Designing an antibody Fv against a DUF4286 domain-containing protein

The target was a DUF4286 domain-containing protein from Bacteroidota.

Target sequence: MIIYNVTVKVESDIADEWVSWMKKEHMPDLMTTGLFTDSRLCRLLEQDELEGRTYVAQYFCNSIDDYNRYISDHAQGMRDKGFARFGNKFIAFRTIMEIE

Starting Fv, numbered sequentially along each chain: VH: DVQLQESGPSLVKPSQTLSLTCSVTGDSIRISFWSWIRKFPGNRLEYMGYVLSRRVTYYNPSLKSRISITRDTSKNQYYLDLNSVTTEDTATYYCANDLLAYWGQGTLVTVSA VL: DIVLTQSPATLSVTPGNSVSLSCRASQSVLDELHWYQQKSHESPRLLIKFASTLESGIPSRFSGSGSGTDFTLSINSVETEDFGMYFCQQGFMLPFTFGGGTKLEIK

Here is the predicted structure of the unmutated complex.
């Protein structure tokens, strides 16, 4: 089991709208690709949030091949949608993890 | 404008811990991710990791058993500790912000017996 | 880790001529590819972010292009202050990685 893990810092003035967009539109769009079996969105606790909030979006894949296909076929389009909506008001850090 | 400045020893003996400080002015370190990068002889750059909070860090897997990045928000400083150094850890060490747009001046650390 | 391969390793140019530097990624990094200049005894200086966006304060003779795996930094009419090292860096996947650099030197 592979986790595509995305840590996102979101500026305060768009954070509520960004969470709503993630839950209603963006995360469902990723799930619709058929390459992920589950997803979740978490807010990091115990953070200083004066200039923004930190979230973690996790997408679960059956294999590294499914993840690689997502990157190859879909990832640019998905990033373009986020950029078109929010511009540079969020920043994402990506890691790929394997469940032991 | 954000400014970063590295400080610490320029010479460390093998098997010891390399400890560096980054002093940040013009921004608060509690707001963002703060990074360490090193440049080896021969111009190879390696991203070492970041600190977001006292419990939220990232470490390059190549270093994760030896590296610790911590911060002190009251001093607006963050720190690199690299344990059990060898001569292969000789490099110029840089601190940088989360977008790697602002870098410190760099500090050369030589590991030699 | 995502490997970034820069070419050429060294580029000799007469001031006034134009040059292009290549960076290839081992897998797609979307547009999250950034370019830095580093002169002797200085820290890296961000030139281009997100493949093609010029950083504030950087001369317009610098430009970037590409996406996915193939990226180019272009310098139109090289000036004497442009000589030094140039690095690409991907910000898509941790750990962030850097190319091996291209040395731009006077011919």

All structures and binding outcomes described here were computed rather than measured.

Trial 1 made the light-chain replacements F92P and L94M, which produced far looser predicted binding than the starting design. In CDR-L3, Phe92 had rested against target Ile71 and Arg94, while Leu94 had touched target Phe93 and Thr95. Both had hydrogen-bonded to Arg94 through their backbones. The variant could not be placed reliably on the target, so its contacts were unknown. Proline restricts the backbone and may have distorted the loop, but its effect could not be separated from the methionine's. The starting sequence remained the working design.

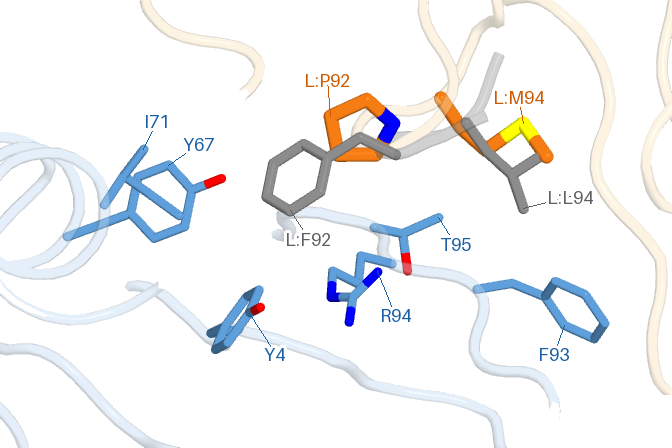
Light-chain F92P and L94M near target Ile71, Phe93, Arg94 and Thr95, with old side chains in gray, new ones in orange and target residues in blue. Throughout, dashed lines are the polar contacts of just the one model drawn; the text follows the consensus of the predictions, so the two can differ.

Trial 2 combined heavy-chain V56F and L99R, and binding was expected to be stronger than the working design's. In CDR-H2, Val56 had only grazed target Leu44 and Gln47, whereas the larger phenylalanine settled against Thr7 and Leu44. In CDR-H3, Arg99 kept the leucine's contact with target Ile91 and added hydrogen bonds to the backbone of target Asn88 and Phe90. Arginine suits such a site because its long stem can pack while its tip donates hydrogen bonds to carbonyl oxygens. Heavy-chain Phe33 also gained contact with target Lys9. Either replacement could have supplied the improvement, and both were carried forward.

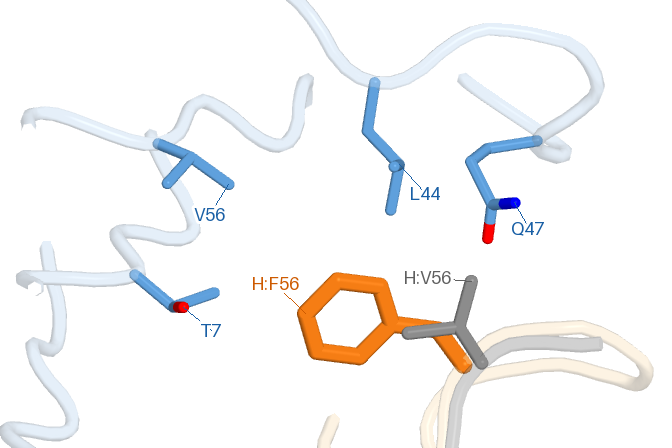
Heavy-chain V56F beside target Thr7, Leu44 and Gln47.

Trial 3 introduced heavy-chain A101S and light-chain F50R, and modelled target engagement improved relative to the working design. Position 101 in CDR-H3 had no lasting contact with the target as either residue. In CDR-L2, Phe50 had only brushed target Arg79, while Arg50 reached target Phe83. That packing may have outweighed the cost of bringing a positive charge near Arg79 and losing the salt bridge from light-chain Glu32 to target Arg94, although an indirect effect of the serine could not be excluded. Both replacements were kept.

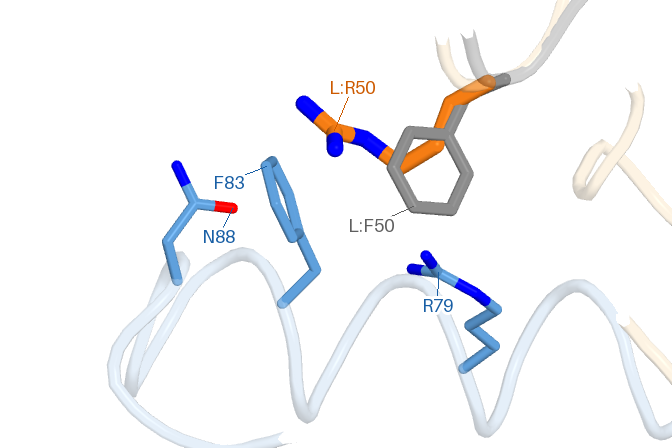
Light-chain F50R with target Arg79, Phe83 and Asn88.

Trial 4 tested heavy-chain Y58V and D98S, and the variant lost heavily to the working design on predicted affinity. Tyr58 in CDR-H2 had leaned on target Thr95, but valine made no consistent contact. Asp98 in CDR-H3 had lain against target Ile91, which serine scarcely reached. Shrinking both side chains probably removed useful contact, and new packing between heavy-chain Phe33 and Ile91 did not appear to compensate. Neither replacement was kept.

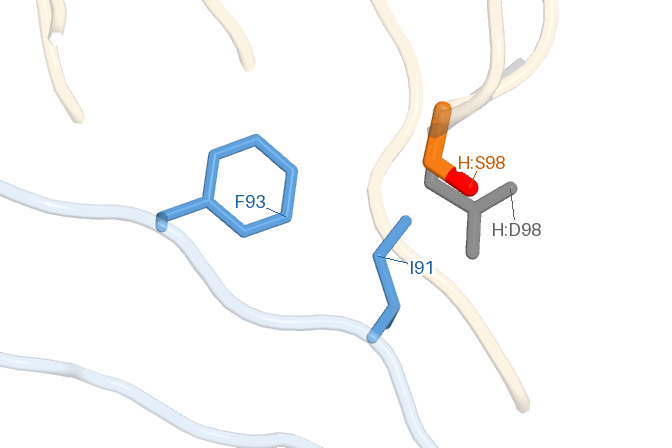
Heavy-chain D98S near target Ile91 and Phe93.

Trial 5 paired heavy-chain D98I with light-chain L94S, and the model expected binding to fall sharply from that of the working design. Heavy-chain Ile98 touched target Phe93 where the aspartate had touched Ile91. Light-chain Ser94 preserved the backbone hydrogen bond with target Arg94 and added another to that residue's backbone, but gave up the leucine's packing against Phe93 and Thr95. Heavy-chain Arg99 also lost its bond to target Asn88, and light-chain Arg50 left target Phe83. One extra hydrogen bond seemed a poor exchange for these losses, and the pair was discarded.

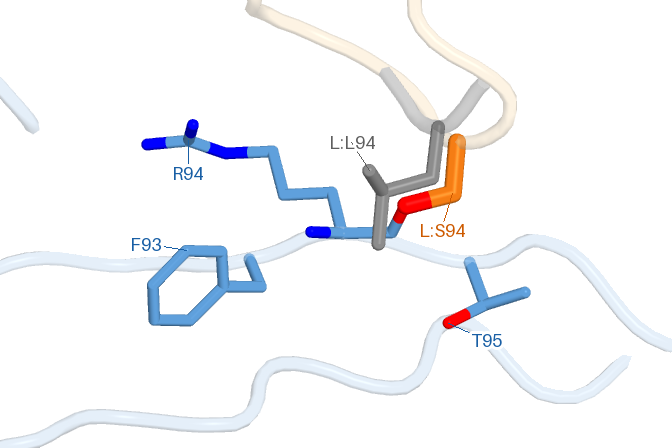
Light-chain L94S alongside target Phe93, Arg94 and Thr95.

Trial 6 made the single heavy-chain replacement R99Q, which produced much looser predicted binding than the working design. Glutamine still touched target Ile91 but lacked the arginine's hydrogen bond to the backbone of target Asn88. The original leucine had likewise offered packing alone, so arginine's reach and charged, hydrogen-bonding tip were probably what mattered here. Arg99 stayed.

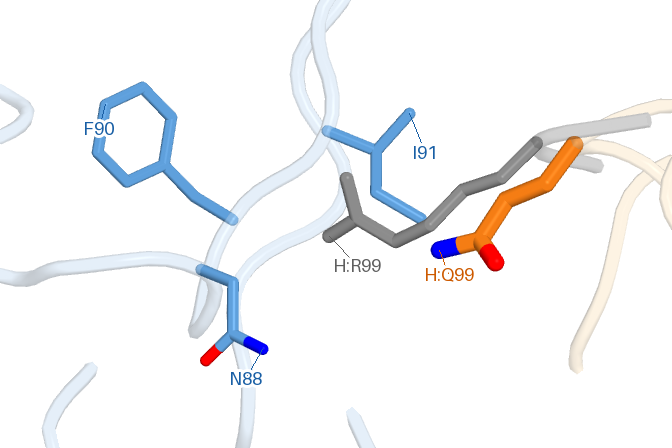
Heavy-chain R99Q with target Asn88, Phe90 and Ile91.

Trial 7 tested heavy-chain I31H, for which binding was expected to be stronger than the working design's. Ile31 in CDR-H1 had made a backbone hydrogen bond to target Lys9 and had rested against target Glu51. Histidine retained both contacts and also reached target Asp48. A polar ring plausibly suited this acidic loop better than a purely hydrocarbon side chain did. His31 joined the working design.

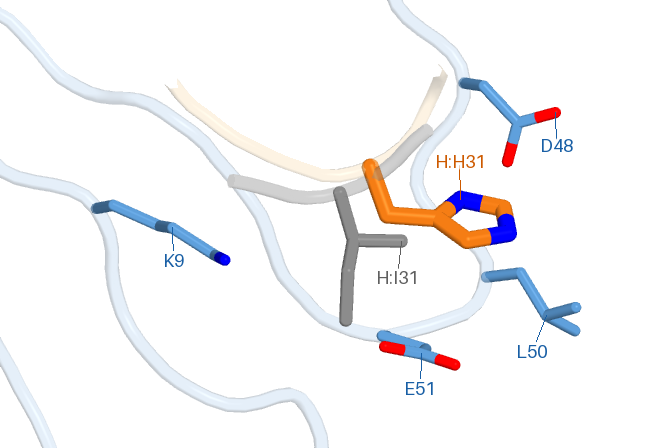
Heavy-chain I31H among target Lys9, Asp48, Leu50 and Glu51.

Trial 8 combined heavy-chain Y58W with light-chain F96Y, and computed engagement was reduced relative to the working design. Heavy-chain Tyr58 by now only skimmed target Thr95, and tryptophan did the same. Position 96 in CDR-L3 met target Phe93 with either ring, so the direct contacts did not explain the decline. Elsewhere in the heavy chain, Phe33 lost target Thr7 and Leu52 lost target Gln47, although Arg99 gained a bond to target Phe90. The larger rings may have shifted the fit, and neither was adopted.

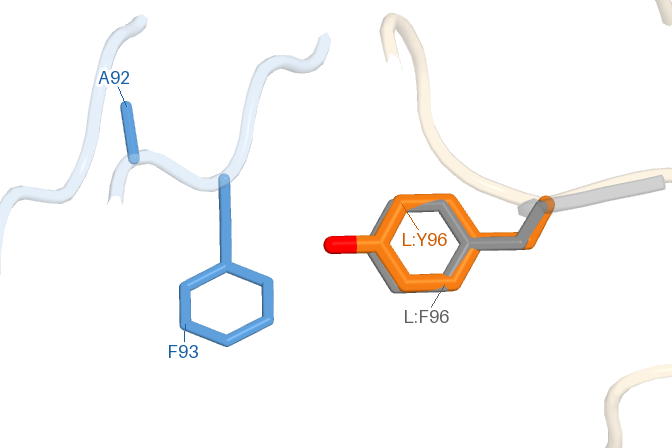
Light-chain F96Y next to target Ala92 and Phe93.

Trial 9 tested light-chain F92Q, and the variant roughly tied with the working design on predicted affinity. The phenylalanine's packing against target Ile71 and Arg94 gave way to a hydrogen bond from glutamine to target Arg79. Light-chain Met93 picked up contact with target Tyr67, while light-chain Asp31 lost its salt bridge to Arg79. Gains and losses apparently balanced, suggesting that an aromatic ring was not essential here. With no clear advantage to the change, the working design kept Phe92.

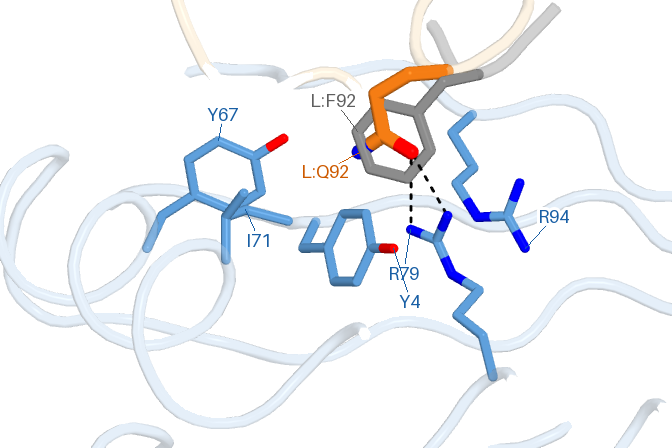
Light-chain F92Q with target Tyr67, Ile71, Arg79 and Arg94.

Trial 10 made light-chain S28T and L94Y, and the model expected binding to fall far below the working design's. Ser28 in CDR-L1 had made only glancing contact with target Ile71, whereas light-chain Leu94 had fitted against the target strand from Phe93 to Thr95. No dependable bound arrangement emerged for the variant. A tyrosine too bulky for the leucine's site was a reasonable guess, but there were no new contacts to check it against. Both replacements were dropped.

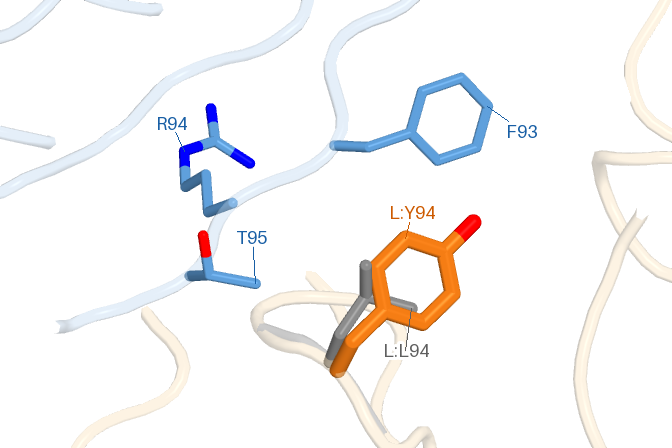
Light-chain L94Y near target Phe93, Arg94 and Thr95.

Trial 11 joined heavy-chain R30Y to light-chain F92L and produced looser modelled binding than the working design. In CDR-H1, Tyr30 still lay against target Asp48 but could not form the arginine's salt bridge with it. Light-chain Leu92 kept contact with target Arg94 but no longer reached Ile71. Each replacement thus removed an interaction, and either could have contributed to the decline. The working design was unchanged.

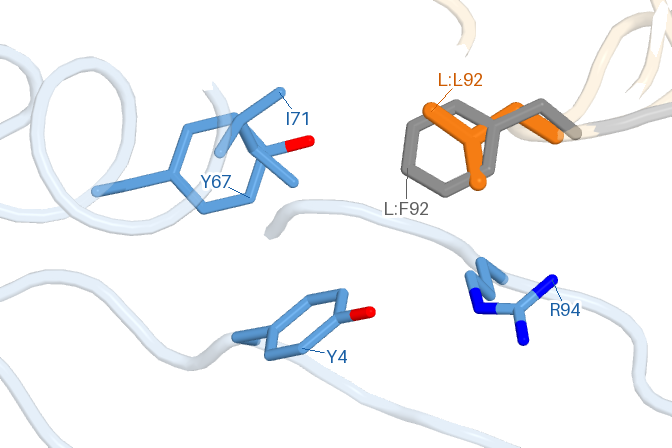
Light-chain F92L beside target Tyr67, Ile71 and Arg94.

Trial 12 used heavy-chain R30E and light-chain F92T, and binding was expected to be weaker than the working design's. Heavy-chain Glu30 still touched target Asp48, but a salt bridge had become a meeting of two negative charges. Light-chain Thr92 hardly reached target Arg79 and Arg94, offering neither phenylalanine's packing nor glutamine's hydrogen bond. Light-chain Asp31 and Glu32 also lost their salt bridges to Arg79. Repulsion and reduced contact were both plausible causes, and the pair was set aside.

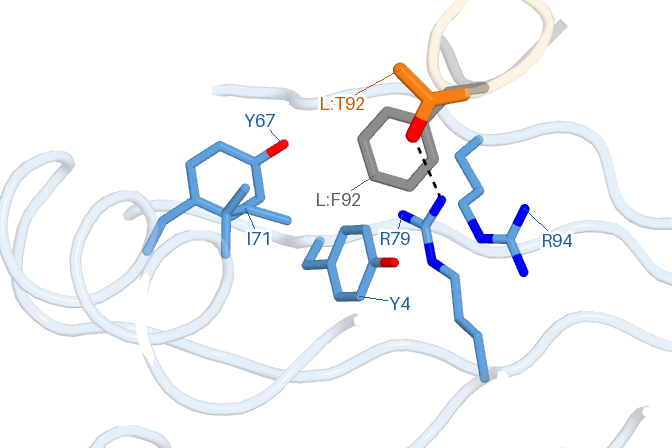
Light-chain F92T with target Ile71, Arg79 and Arg94.

Trial 13 introduced heavy-chain L52H and light-chain E32Q, and predicted engagement was reduced compared with the working design. Leu52 in CDR-H2 had nestled against target Gln47 and Thr54. Histidine hydrogen-bonded to both but kept packing only with Thr54. In CDR-L1, neutral Gln32 just grazed target Arg79, where glutamate had packed and formed a salt bridge, and neighbouring Asp31 lost its bridge too. The new hydrogen bonds may not have repaid the cost of taking a polar ring out of water, or the lost charge may have mattered. Neither replacement was retained.

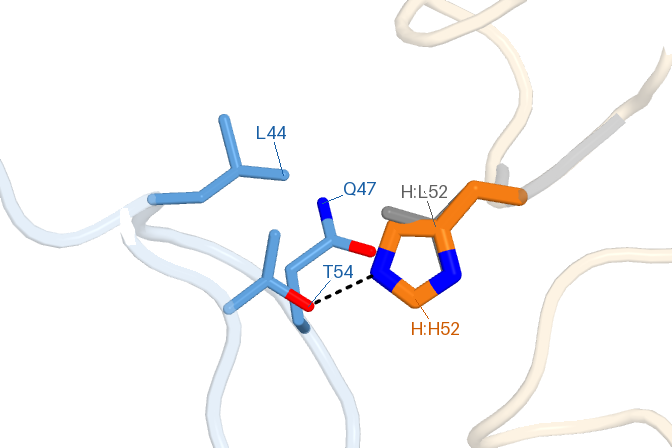
Heavy-chain L52H among target Leu44, Gln47 and Thr54.

Trial 14 tested light-chain G91Q and L94V, and the variant lost to the working design on computed affinity by a wide margin. Gly91 in CDR-L3 had lightly touched target Arg94, and glutamine found no stable contact. Light-chain Val94 held the backbone bond to Arg94 and the contact with target Thr95 but fell short of Phe93. Farther away, heavy-chain Phe33 lost target Thr7 and Lys9, and light-chain Arg50 lost target Phe83. Crowding at the former glycine or the shorter reach of valine may have unseated the Fv. The working design stood.

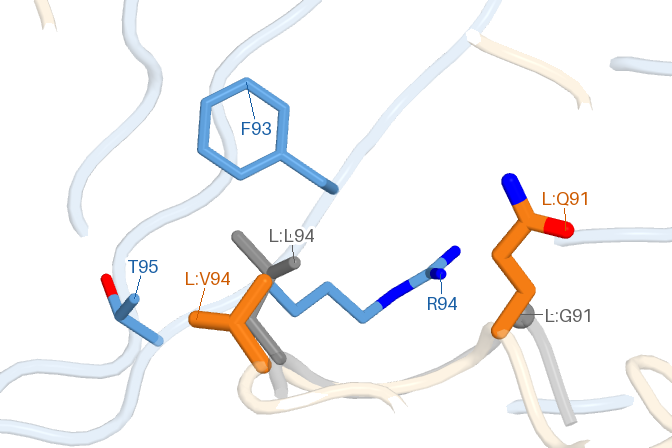
Light-chain G91Q and L94V alongside target Phe93, Arg94 and Thr95.

Trial 15 combined heavy-chain D98E with light-chain F92Q, and the model expected binding to rise above the working design's. Light-chain Gln92 again traded packing for a hydrogen bond to target Arg79. Since that replacement alone had tied in the same background, the comparison pointed to Glu98, at least in the company of Gln92. Heavy-chain Asp98 already had a salt bridge to target Lys9 and contact with Ile91, and glutamate kept the same partners, so its contacts did not explain the gain. Its extra methylene may have allowed better geometry. Heavy-chain Arg99 gained a bond to target Phe90, and the improvement came even though light-chain Asp31 and Glu32 both lost their bridges to Arg79. Both replacements were carried forward.

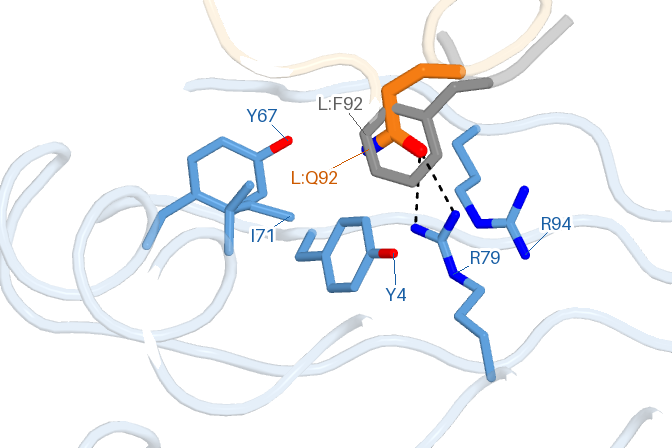
Light-chain F92Q near target Tyr67, Ile71, Arg79 and Arg94.

Trial 16 paired heavy-chain R99W with light-chain L94D and produced far looser predicted binding than the working design. Heavy-chain Trp99 touched target Ile91 but made neither of the arginine's bonds to Asn88 and Phe90. Light-chain Asp94 kept the backbone bond and lay against target Arg94 and Thr95, but lost Phe93. Removing Arg99 had already been very costly alone, so the aspartate's share was uncertain. Neither replacement was kept.

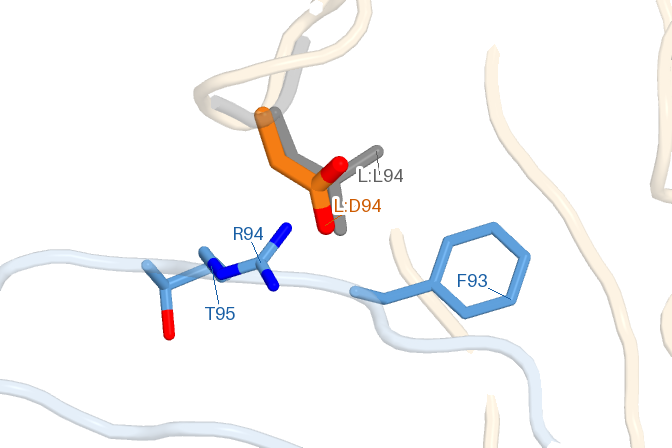
Light-chain L94D beside target Phe93, Arg94 and Thr95.

The best design overall came from trial 15. It carried heavy-chain I31H, V56F, D98E, L99R and A101S with light-chain F50R and F92Q. Its interface was modelled with confidence, and its predicted binding was far better than that of the starting design.

Final sequence: VH: DVQLQESGPSLVKPSQTLSLTCSVTGDSIRHSFWSWIRKFPGNRLEYMGYVLSRRFTYYNPSLKSRISITRDTSKNQYYLDLNSVTTEDTATYYCANERLSYWGQGTLVTVSA VL: DIVLTQSPATLSVTPGNSVSLSCRASQSVLDELHWYQQKSHESPRLLIKRASTLESGIPSRFSGSGSGTDFTLSINSVETEDFGMYFCQQGQMLPFTFGGGTKLEIK

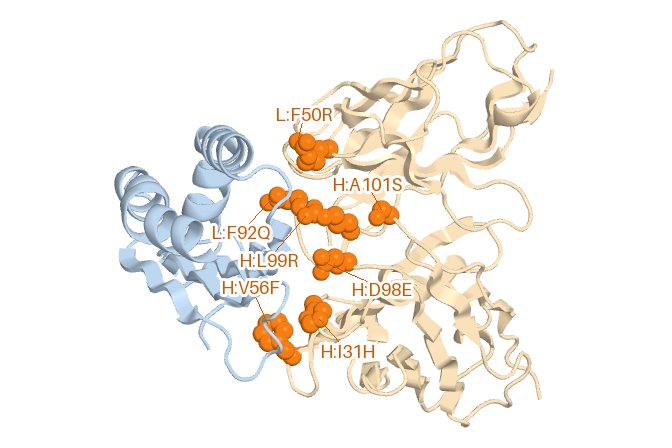
The whole final complex, with the target in pale blue, the binder in pale orange and the side chains that differ from the start as orange spheres.

The predictions favored a binder that covered the target strand from Ile91 to Thr95 with nonpolar side chains and placed polar ones around it. Heavy-chain Phe33 and Tyr50 and light-chain Leu94 and Phe96 gathered around target Phe93, with Leu94 also bonding backbone to backbone with target Arg94. The best-supported choices were in the heavy chain: arginine at 99 to reach the backbone of target Asn88 and Phe90, histidine at 31 against the acidic loop, and glutamate at 98 beside target Lys9. Heavy-chain Phe56 near target Leu44 and light-chain Arg50 near target Phe83 added packing, though each was favored only as part of a pair. Light-chain position 92 accepted either phenylalanine or glutamine, and salt bridges to target Arg79 appeared dispensable.

The clearest thing to avoid was giving up heavy-chain Arg99. Light-chain Leu94 also looked worth preserving, since every variant that replaced it fared far worse, although each carried a second change. More tentatively, the predictions disfavored an acid at heavy-chain 30 facing target Asp48, smaller side chains at heavy-chain 58 and 98, and proline at light-chain 92.